# Reading a Nanobody Interface on a MoaD/ThiS Family Protein

Target, a MoaD/ThiS family protein from a Gammaproteobacteria bacterium: MQVAVTGLLCTAVNGAASINIEADTIRELLRKLVERYPKFEPLLDAGVAVVINGEIFRDNWSEPIPAGAEVVLMPRIQGG

Starting binder, a nanobody of 120 residues: QVQLQESGGGLVQPGGSLRLSCAASGSDFSEYHMGWYRQDPGKGRELVALIFSNGMRAYAGSVKGRFTISRDNAKNTVYLEMSSLKPEDTAVYYCNAADFDYADHILTFWGQGTQVTVSS

Backbone model:
Amino acid sequence: MQVAVTGLLCTAVNGAASINIEADTIRELLRKLVERYPKFEPLLDAGVAVVINGEIFRDNWSEPIPAGAEVVLMPRIQGG
Amino acid sequence: QVQLQESGGGLVQPGGSLRLSCAASGSDFSEYHMGWYRQDPGKGRELVALIFSNGMRAYAGSVKGRFTISRDNAKNTVYLEMSSLKPEDTAVYYCNAADFDYADHILTFWGQGTQVTVSS
Repeated sequence: MQVAVTGLLCTAVNGAASINIEADTIRELLRKLVERYPKFEPLLDAGVAVVINGEIFRDNWSEPIPAGAEVVLMPRIQGG
Repeated sequence: QVQLQESGGGLVQPGGSLRLSCAASGSDFSEYHMGWYRQDPGKGRELVALIFSNGMRAYAGSVKGRFTISRDNAKNTVYLEMSSLKPEDTAVYYCNAADFDYADHILTFWGQGTQVTVSS
């Protein structure tokens, strides 16, 4: 699936606006991202949100990712 | 550099509708990702809706299908149209502007909040 990467997260993937990666859950997606792009790990530790088909997930990393989903990664905004 | 002023909160009955507005002052409004958060007494702040600078929209599952976020870059304003309101939507709603483009931090600005109360 194609994953859009926004803002400062783009620096961890060499400035790409999107990457192609396969995962069945948010947890698996984030693990594969850190494995492929080690610079992603400190950004993940600072906090991220995952948007799946227009729905925002901030904390439930066991959430399944449907086949063909539109996925966007963004930094988590401090505030809650 | 950005100041945000929310308006449109109030008391409504269940099933009712409200439109929140957030007027932004400052430069480069079109470059910011805009969002609405809400905070219940006794709970943490929840991201409710987000509209990216490119116009893409995203919602929390609890409001998807009932709330619509939009932006008018000519008026430096973001809106949250809320329908089919439920008592659990009662909260203070905060407007947020964010710029993710800094290499090591997120530049963010918050409004002061507007109260929405849904009760019979």

Residues are numbered sequentially along each chain, not by an antibody scheme. Every structure and every outcome below is computed, not measured, so each effect on binding is a prediction.

## The site and the starting interface

Proteins of this family are small sulfur carriers with a ubiquitin-like fold. The site used here is largely nonpolar: Leu8, Val51, Ile56, Val72, Met74, Pro75 and Ile77 of the target, with the flexible glycines Gly79 and Gly80 at the chain's end. Charged target residues, among them Glu55 and Glu70, lie at the same site.

In the starting model, CDR2 of the binder covers one side. Its Leu50 and Phe52 rest on target Met74, Met56 on Val72, and Ala58 on Val51, Gly54 and Ile56. The backbone of the binder's Tyr59 hydrogen-bonds with the backbone of target Gly54 and Ile56. CDR3 covers the other side: Phe100 sits against Met74, Pro75 and Ile77 while its backbone pairs with that of Leu8, and Ala98, Ile106 and Thr108 add nonpolar contacts. Framework residues Leu47, Lys64 and Trp110 also take part.

Each variant below is compared with the reference, the best design so far. Pause after each set of substitutions and guess the result.

## CDR2, CDR3 and CDR1 around Met74 and Leu8

The first variant carries phenylalanine in place of Leu50, glycine in place of Ala98 and proline in place of His105. In the reference, Leu50 lies on target Met74, Ala98 lies on Ile77, and His105 makes slight contact with Leu8. Together the substitutions are predicted to be harmful, and the reference stands. Phe50 still covers Met74, but positions 98 and 105 no longer hold any steady contact. A likely contributor is Gly98, which has no side chain to offer Ile77, though the three changes cannot be separated.

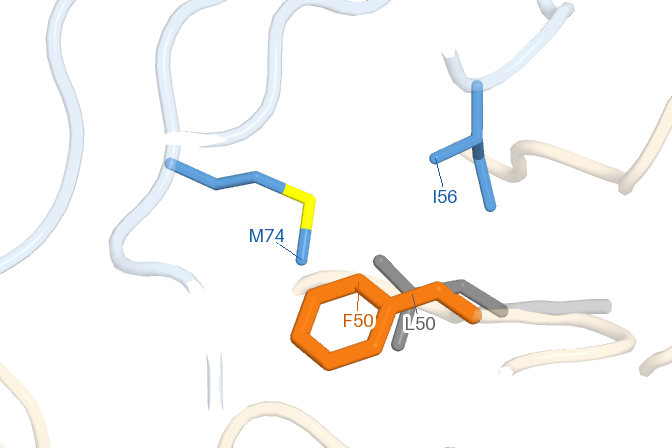
Close-up of phenylalanine in place of Leu50 near target Ile56 and Met74, with the old side chain gray, the new one orange and the target's residues blue. In every panel, a dashed line is a polar contact in that particular model; the text follows the consensus of the predictions, so the two can differ.

The next variant has aspartate in place of Tyr59, glutamate in place of Asp101 and leucine in place of Tyr102. Tyr59 of the binder pairs through its backbone with target Gly54 and Ile56; Asp101 and Tyr102 lightly touch Gly7 and Leu8, respectively. The combination is computed to be unfavorable, so the reference is unchanged. Yet all of these contacts survive, including the backbone pairing, which does not depend on the side chain at 59. The contacts do not explain the loss.

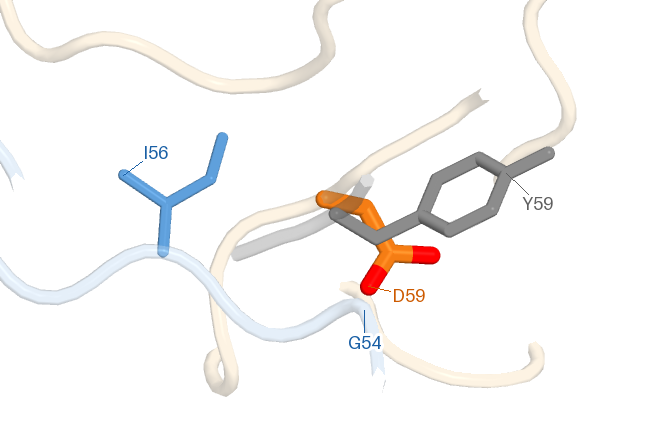
Close-up of aspartate in place of Tyr59, with target Gly54 and Ile56.

In CDR1, a variant places asparagine at position 33 in place of His33, a binder residue with no steady contact to the target. This single substitution is predicted to be harmless, leaving binding about the same, and the reference is kept. Asn33 makes no steady contact either, which fits the small effect. Elsewhere, the binder's Trp110 gains target Gly80 and Ala58 loses Gly54.

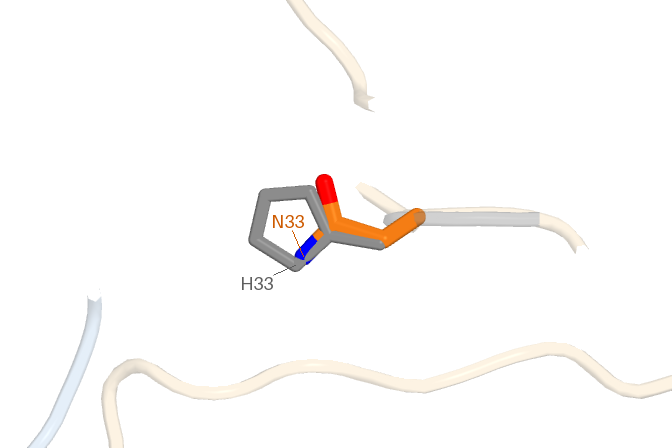
Close-up of asparagine in place of His33, where no target residue is close enough to be drawn.

Back in CDR3, another variant combines glutamine in place of Ala98, arginine in place of Phe100 and glycine in place of Ile106. The old residues are all nonpolar: Ala98 meets target Ile77, Phe100 meets Met74, Pro75 and Ile77, and Ile106 meets Leu8 and Pro75. The set is computed to be unfavorable, and the reference holds. Gln98 spreads weak contacts over Thr6, Met74, Pro75 and Ile77, Arg100 only brushes Gly7, and the backbone pairing with Leu8 is gone. Trading nonpolar side chains for polar, charged or absent ones probably costs contact with this nonpolar surface, but no single change can be blamed.

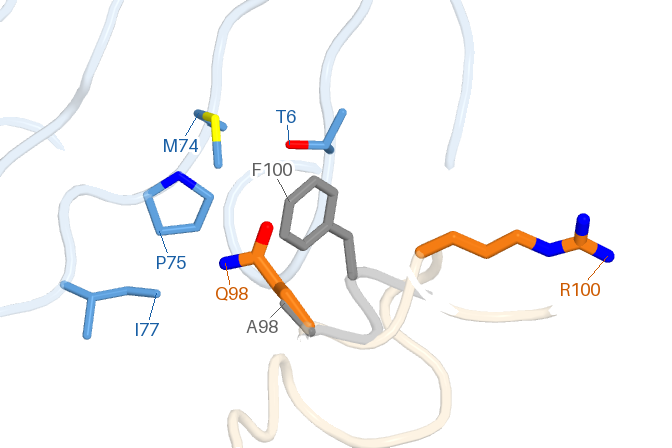
Close-up of arginine in place of Phe100 and glutamine in place of Ala98, the old binder laid onto the new pose, with target Thr6, Met74, Pro75 and Ile77.

Asparagine in place of His33 returns in the next variant, joined by tyrosine in place of Asn54 and glutamate in place of His105. His33 and Asn54 have no steady target contact; His105 has a slight one with Leu8. This combination is predicted to be helpful, and it becomes the new reference, with Asn33, Tyr54 and Glu105 carried forward. Tyr54 now lightly meets target Thr6 and Val72, while Glu105 touches nothing steadily. The binder's Tyr37 gains Gly80, and Phe52 gives up Met74. Since asparagine at 33 made little difference alone, the gain more likely comes from position 54, position 105 or both; the larger, aromatic Tyr54 is a plausible source.

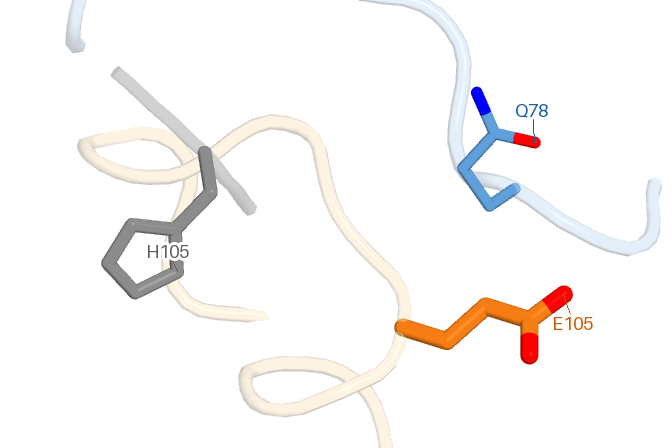
Close-up of glutamate in place of His105, the old binder laid onto the new pose, with target Gln78.

## Position 58 and its neighbors Val51, Gly54 and Ile56

One variant makes a single substitution, tyrosine in place of Ala58. The small alanine rests against target Val51, Gly54 and Ile56. The change is predicted to be very harmful, and the reference is retained. The model no longer settles on a trustworthy placement, so new contacts cannot be read. Size is the likely problem: tyrosine is far bulkier than the alanine it replaces.

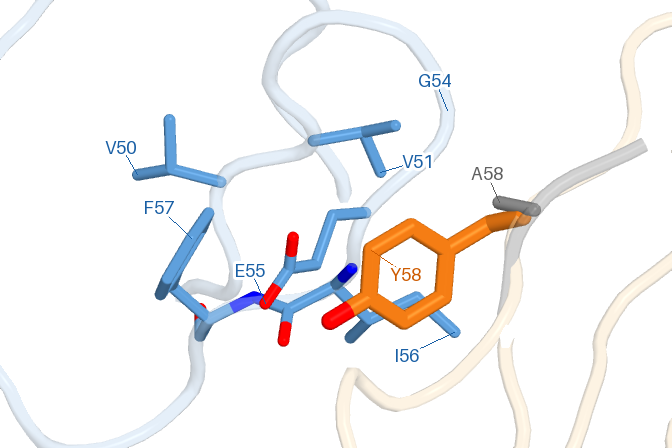
Close-up of tyrosine in place of Ala58, the variant laid onto the earlier design's pose, with target Val50, Val51, Gly54, Glu55, Ile56 and Phe57.

The same position goes the other way in a variant with glycine in place of Ala58, alongside tyrosine in place of Phe100 and aspartate in place of Glu105. Phe100 is the aromatic residue over target Met74, Pro75 and Ile77; Glu105 has no steady contact. The result is computed to be strongly unfavorable, and the reference does not move. Gly58 keeps only faint contact with Val51, Gly54 and Ile56, while Tyr100 retains its predecessor's contacts and adds Gly7. The missing methyl group at 58 may matter, but the share of each substitution is unknown.

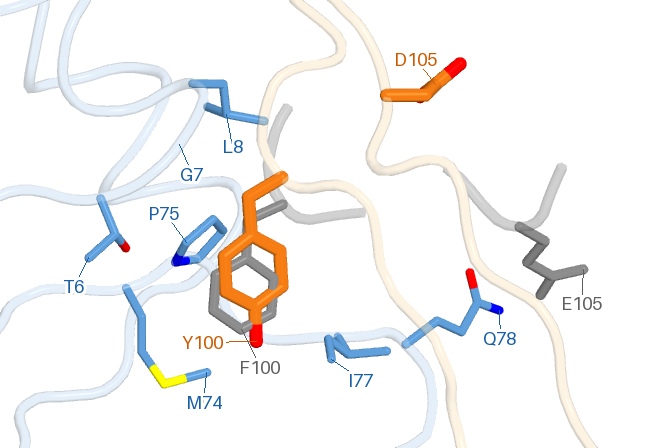
Close-up of tyrosine in place of Phe100 and aspartate in place of Glu105, with target Thr6, Gly7, Leu8, Met74, Pro75, Ile77 and Gln78.

The next variant introduces three charges: arginine in place of Met56, arginine in place of Phe100 and glutamate in place of Ala103. Met56 covers target Val72, Phe100 covers Met74, Pro75 and Ile77, and Ala103 lightly touches Leu8. As a group they are predicted to be very harmful, so the reference stays. No reliable placement emerges from the model. Charged side chains are probably a poor exchange for nonpolar ones on this nonpolar ground, though the three effects remain tangled.

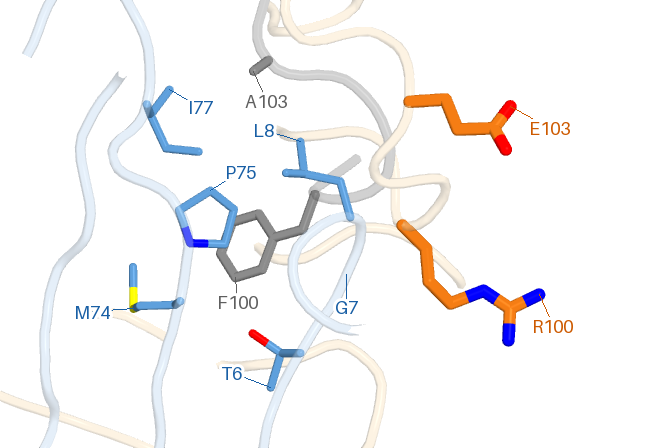
Close-up of arginine in place of Phe100 and glutamate in place of Ala103, the variant laid onto the earlier design's pose, with target Thr6, Gly7, Leu8, Met74, Pro75 and Ile77.

Position 58 changes again in a variant with threonine in place of Ala58, methionine in place of Asn96 and leucine in place of Ala98. Ala58 has the contacts described above, Asn96 lightly touches target Ile77, and Ala98 sits on Ile77. The trio is computed to be strongly unfavorable; the reference survives. Again the predicted placement is too uncertain to yield contacts. All three newcomers are larger than the residues they replace, so crowding is a reasonable suspicion, with no way to say where.

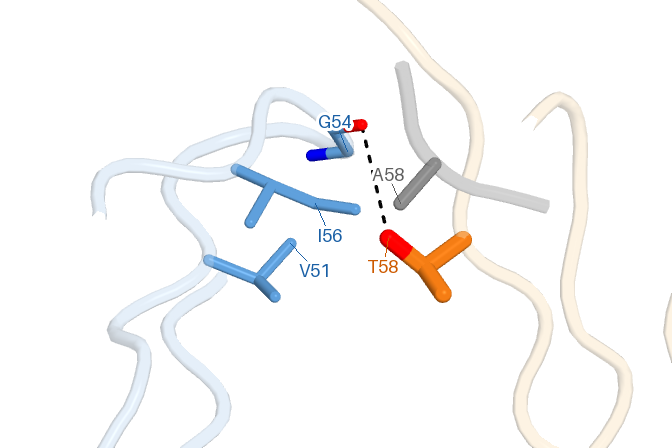
Close-up of threonine in place of Ala58, with target Val51, Gly54 and Ile56.

## Positions 54 to 57 and 103 to 105

Here a variant restores asparagine in place of Tyr54 and adds lysine in place of Arg57 and aspartate in place of Glu105. Tyr54 lightly meets target Thr6 and Val72, Arg57 lightly meets Gly54, and Glu105 meets nothing steadily. The set is predicted to be harmful, and the reference is kept. Asn54 loses its predecessor's contacts, whereas Lys57 still grazes Gly54. Tyr37 also loses Gly80, and Ala58 loses Gly54. The smaller side chain at 54 may account for part of the loss, but this variant does not isolate it.

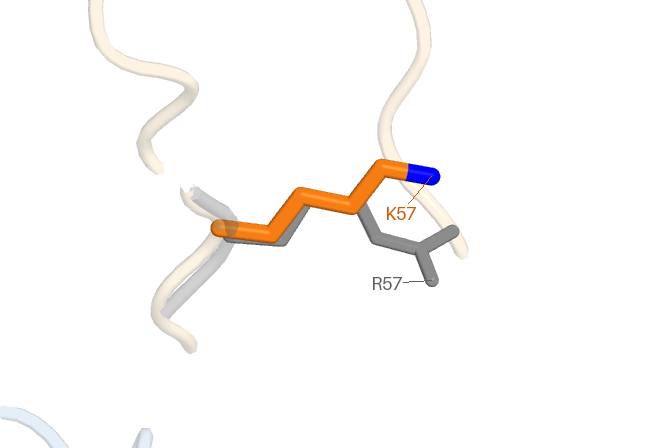
Close-up of lysine in place of Arg57, where no target residue is close enough to be drawn.

A single substitution follows in CDR3: proline in place of Ala103, whose contact with target Leu8 is slight. It is computed to be favorable, and Pro103 joins the reference. The new residue lies firmly against both Leu8 and Pro75. Being larger than alanine and still nonpolar, proline probably covers more of this nonpolar surface, and here the credit belongs to one change.

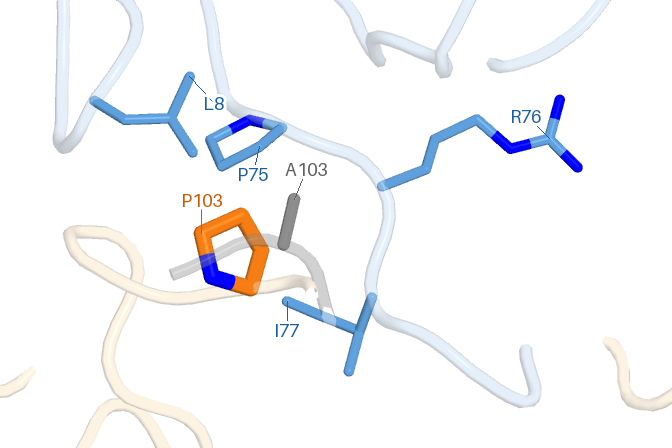
Close-up of proline in place of Ala103, with target Leu8, Pro75, Arg76 and Ile77.

Next, alanine takes the place of Arg57, which has only light contact with target Gly54. The substitution is predicted to be harmless, with binding about the same, and the reference keeps Arg57. Ala57 touches Gly54 just as lightly. The binder's Thr108 loses Ile77, and the Trp110 side chain loses a hydrogen bond to the backbone of Gln78, apparently at little cost. The arginine's charge seems to contribute little here.

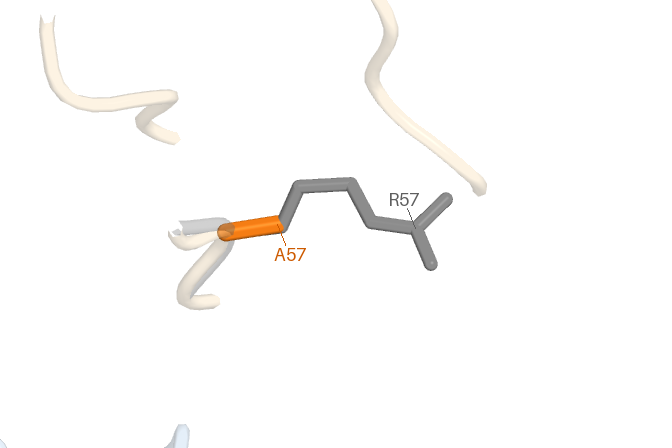
Close-up of alanine in place of Arg57, where no target residue is close enough to be drawn.

Three changes then arrive together: histidine in place of Glu31, proline in place of Arg57 and asparagine in place of Asp104. Glu31 has no steady target contact, Arg57 has its light one with Gly54, and Asp104 slightly touches Gln78. The combination is computed to be favorable and becomes the reference. Asn104 now rests firmly on Gln78, His31 remains free of the target, and Pro57 keeps the light contact. The Trp110 hydrogen bond to Gln78 is lost here too. Asparagine, similar in size to aspartate but uncharged, may suit the neutral Gln78 better, though the gain belongs to the group.

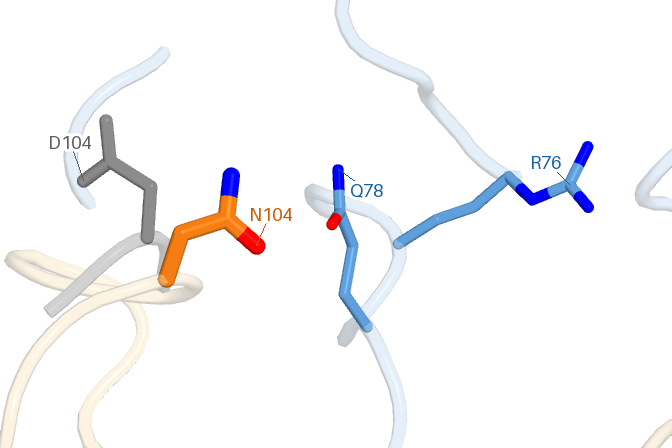
Close-up of asparagine in place of Asp104, with target Arg76 and Gln78.

## The Val72 contact and the CDR3 surface

A single substitution puts tryptophan in place of Met56, the residue resting on target Val72. It is predicted to be harmful, and the reference remains. Trp56 has no steady target contact at all. More nonpolar surface does not help if the side chain cannot settle, and tryptophan's bulk is the likely obstacle.

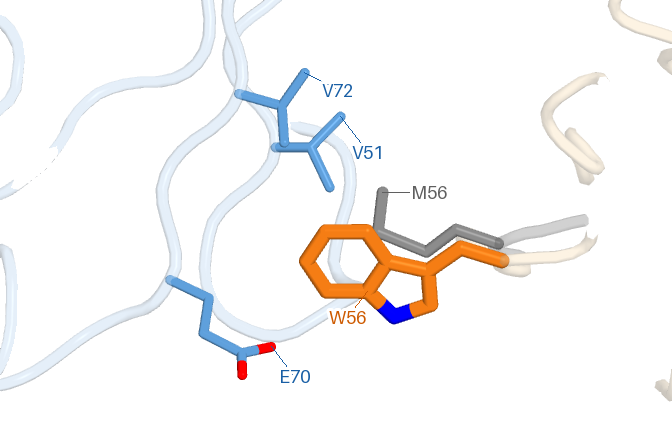
Close-up of tryptophan in place of Met56, with target Val51, Glu70 and Val72.

Another variant has threonine in place of Leu50, lysine in place of Ala58 and tyrosine in place of Asp101. Leu50 covers target Met74, Ala58 covers Val51, Gly54 and Ile56, and Asp101 lightly touches Gly7 and Leu8. Together they are computed to be strongly unfavorable, leaving the reference in place. The model gives no dependable placement. A long, charged lysine at 58 is a likely contributor, given what tyrosine alone does there, but the other two changes are not cleared.

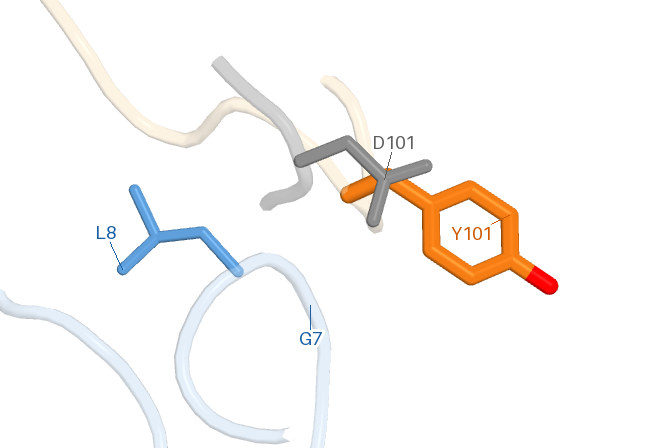
Close-up of tyrosine in place of Asp101, the variant laid onto the earlier design's pose, with target Gly7 and Leu8.

In CDR3, a variant sets tryptophan in place of Phe100, alanine in place of Pro103 and proline in place of Thr108. Phe100 spans target Met74, Pro75 and Ile77, Pro103 covers Leu8 and Pro75, and Thr108 meets Ile77. The set is predicted to be very harmful, and the reference stands. Trp100 keeps Met74 but loses Pro75 and Ile77, and its backbone pairs with Gly7 instead of Leu8. Ala103 only grazes Gly7, while Pro108 still meets Ile77. The larger ring at 100 may disturb the loop, but the smaller Ala103 could contribute as well.

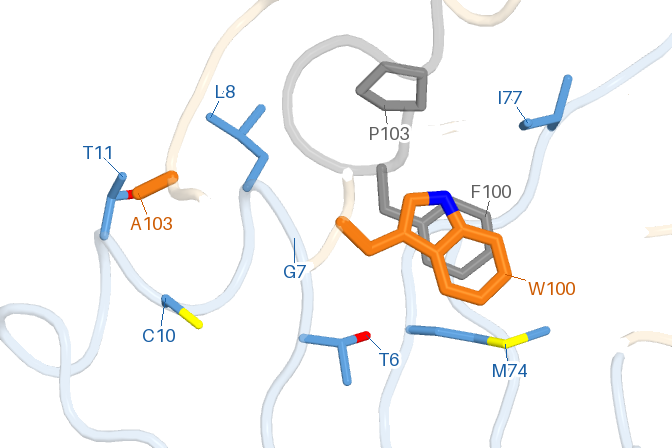
Close-up of tryptophan in place of Phe100 and alanine in place of Pro103, with target Thr6, Gly7, Leu8, Cys10, Thr11, Met74 and Ile77.

The next variant pairs two arginines, in place of Met56 and Tyr59, with tryptophan in place of Asn96. Met56 sits on target Val72, Tyr59 pairs through its backbone with Gly54 and Ile56, and Asn96 touches Ile77 lightly. The result is computed to be strongly unfavorable, and the reference is unchanged. Several contacts are nevertheless gained: the Arg59 side chain hydrogen-bonds to the backbone of Gly54, Trp96 settles on Ile77, and the binder's Lys64 forms a salt bridge with Glu55. Against these, Arg56 has only weak contact with Glu70 and Val72, and Ala98 loses Ile77. A charged side chain is probably a weak substitute for methionine on Val72, but the contacts do not fully explain so large a loss.

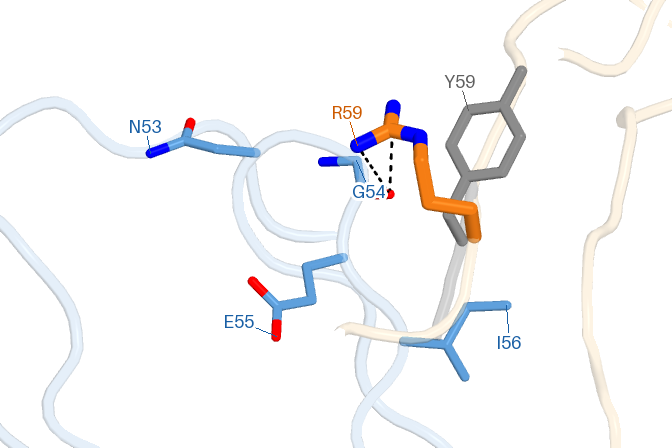
Close-up of arginine in place of Tyr59, with target Asn53, Gly54, Glu55 and Ile56.

## The best design and what this target wants

The best design is the reference that gained His31, Pro57 and Asn104. It also carries Asn33, Tyr54, Pro103 and Glu105, and is predicted to bind far better than the starting nanobody.

Best design: QVQLQESGGGLVQPGGSLRLSCAASGSDFSHYNMGWYRQDPGKGRELVALIFSYGMPAYAGSVKGRFTISRDNAKNTVYLEMSSLKPEDTAVYYCNAADFDYPNEILTFWGQGTQVTVSS

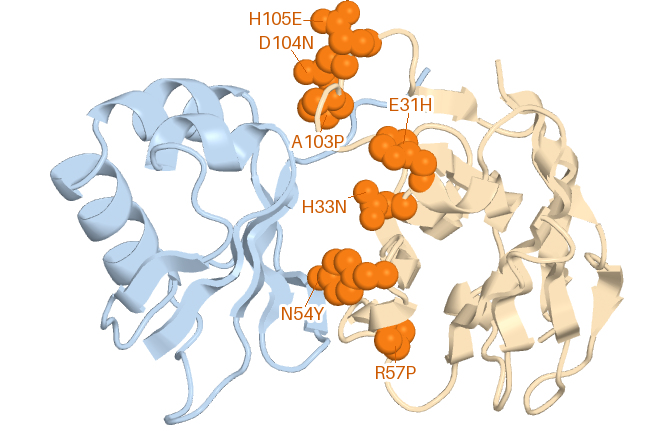
The whole final complex, with the target pale blue, the binder pale orange, and the side chains that differ from the start shown as orange spheres.

The predictions favor a binder that matches this nonpolar surface with nonpolar side chains of the right size. Position 58 is the most demanding: it wants alanine. Tyrosine alone is very harmful there, and glycine, threonine and lysine all appear in strongly unfavorable sets. Position 56 wants methionine on target Val72; tryptophan alone is harmful, and both sets containing arginine do badly.

In CDR3, phenylalanine at 100 is the safest choice against Met74, Pro75 and Ile77. Arginine, tyrosine and tryptophan there all belong to losing sets, though none was tried alone. Position 103 gives the clearest gain: proline, medium-sized and nonpolar, against Leu8 and Pro75. Alanine at 98 and leucine at 50 are also worth keeping, with less certainty, because their replacements were tested only in company.

Around these contacts, tyrosine at 54 and asparagine at 104 look favorable, but each arrived with other changes. Positions 33 and 57 tolerate substitution and are poor places to expect large gains. What to avoid is charge or excess bulk where a small or nonpolar side chain already fits, and the assumption that an added hydrogen bond or salt bridge will repay the loss of such a fit.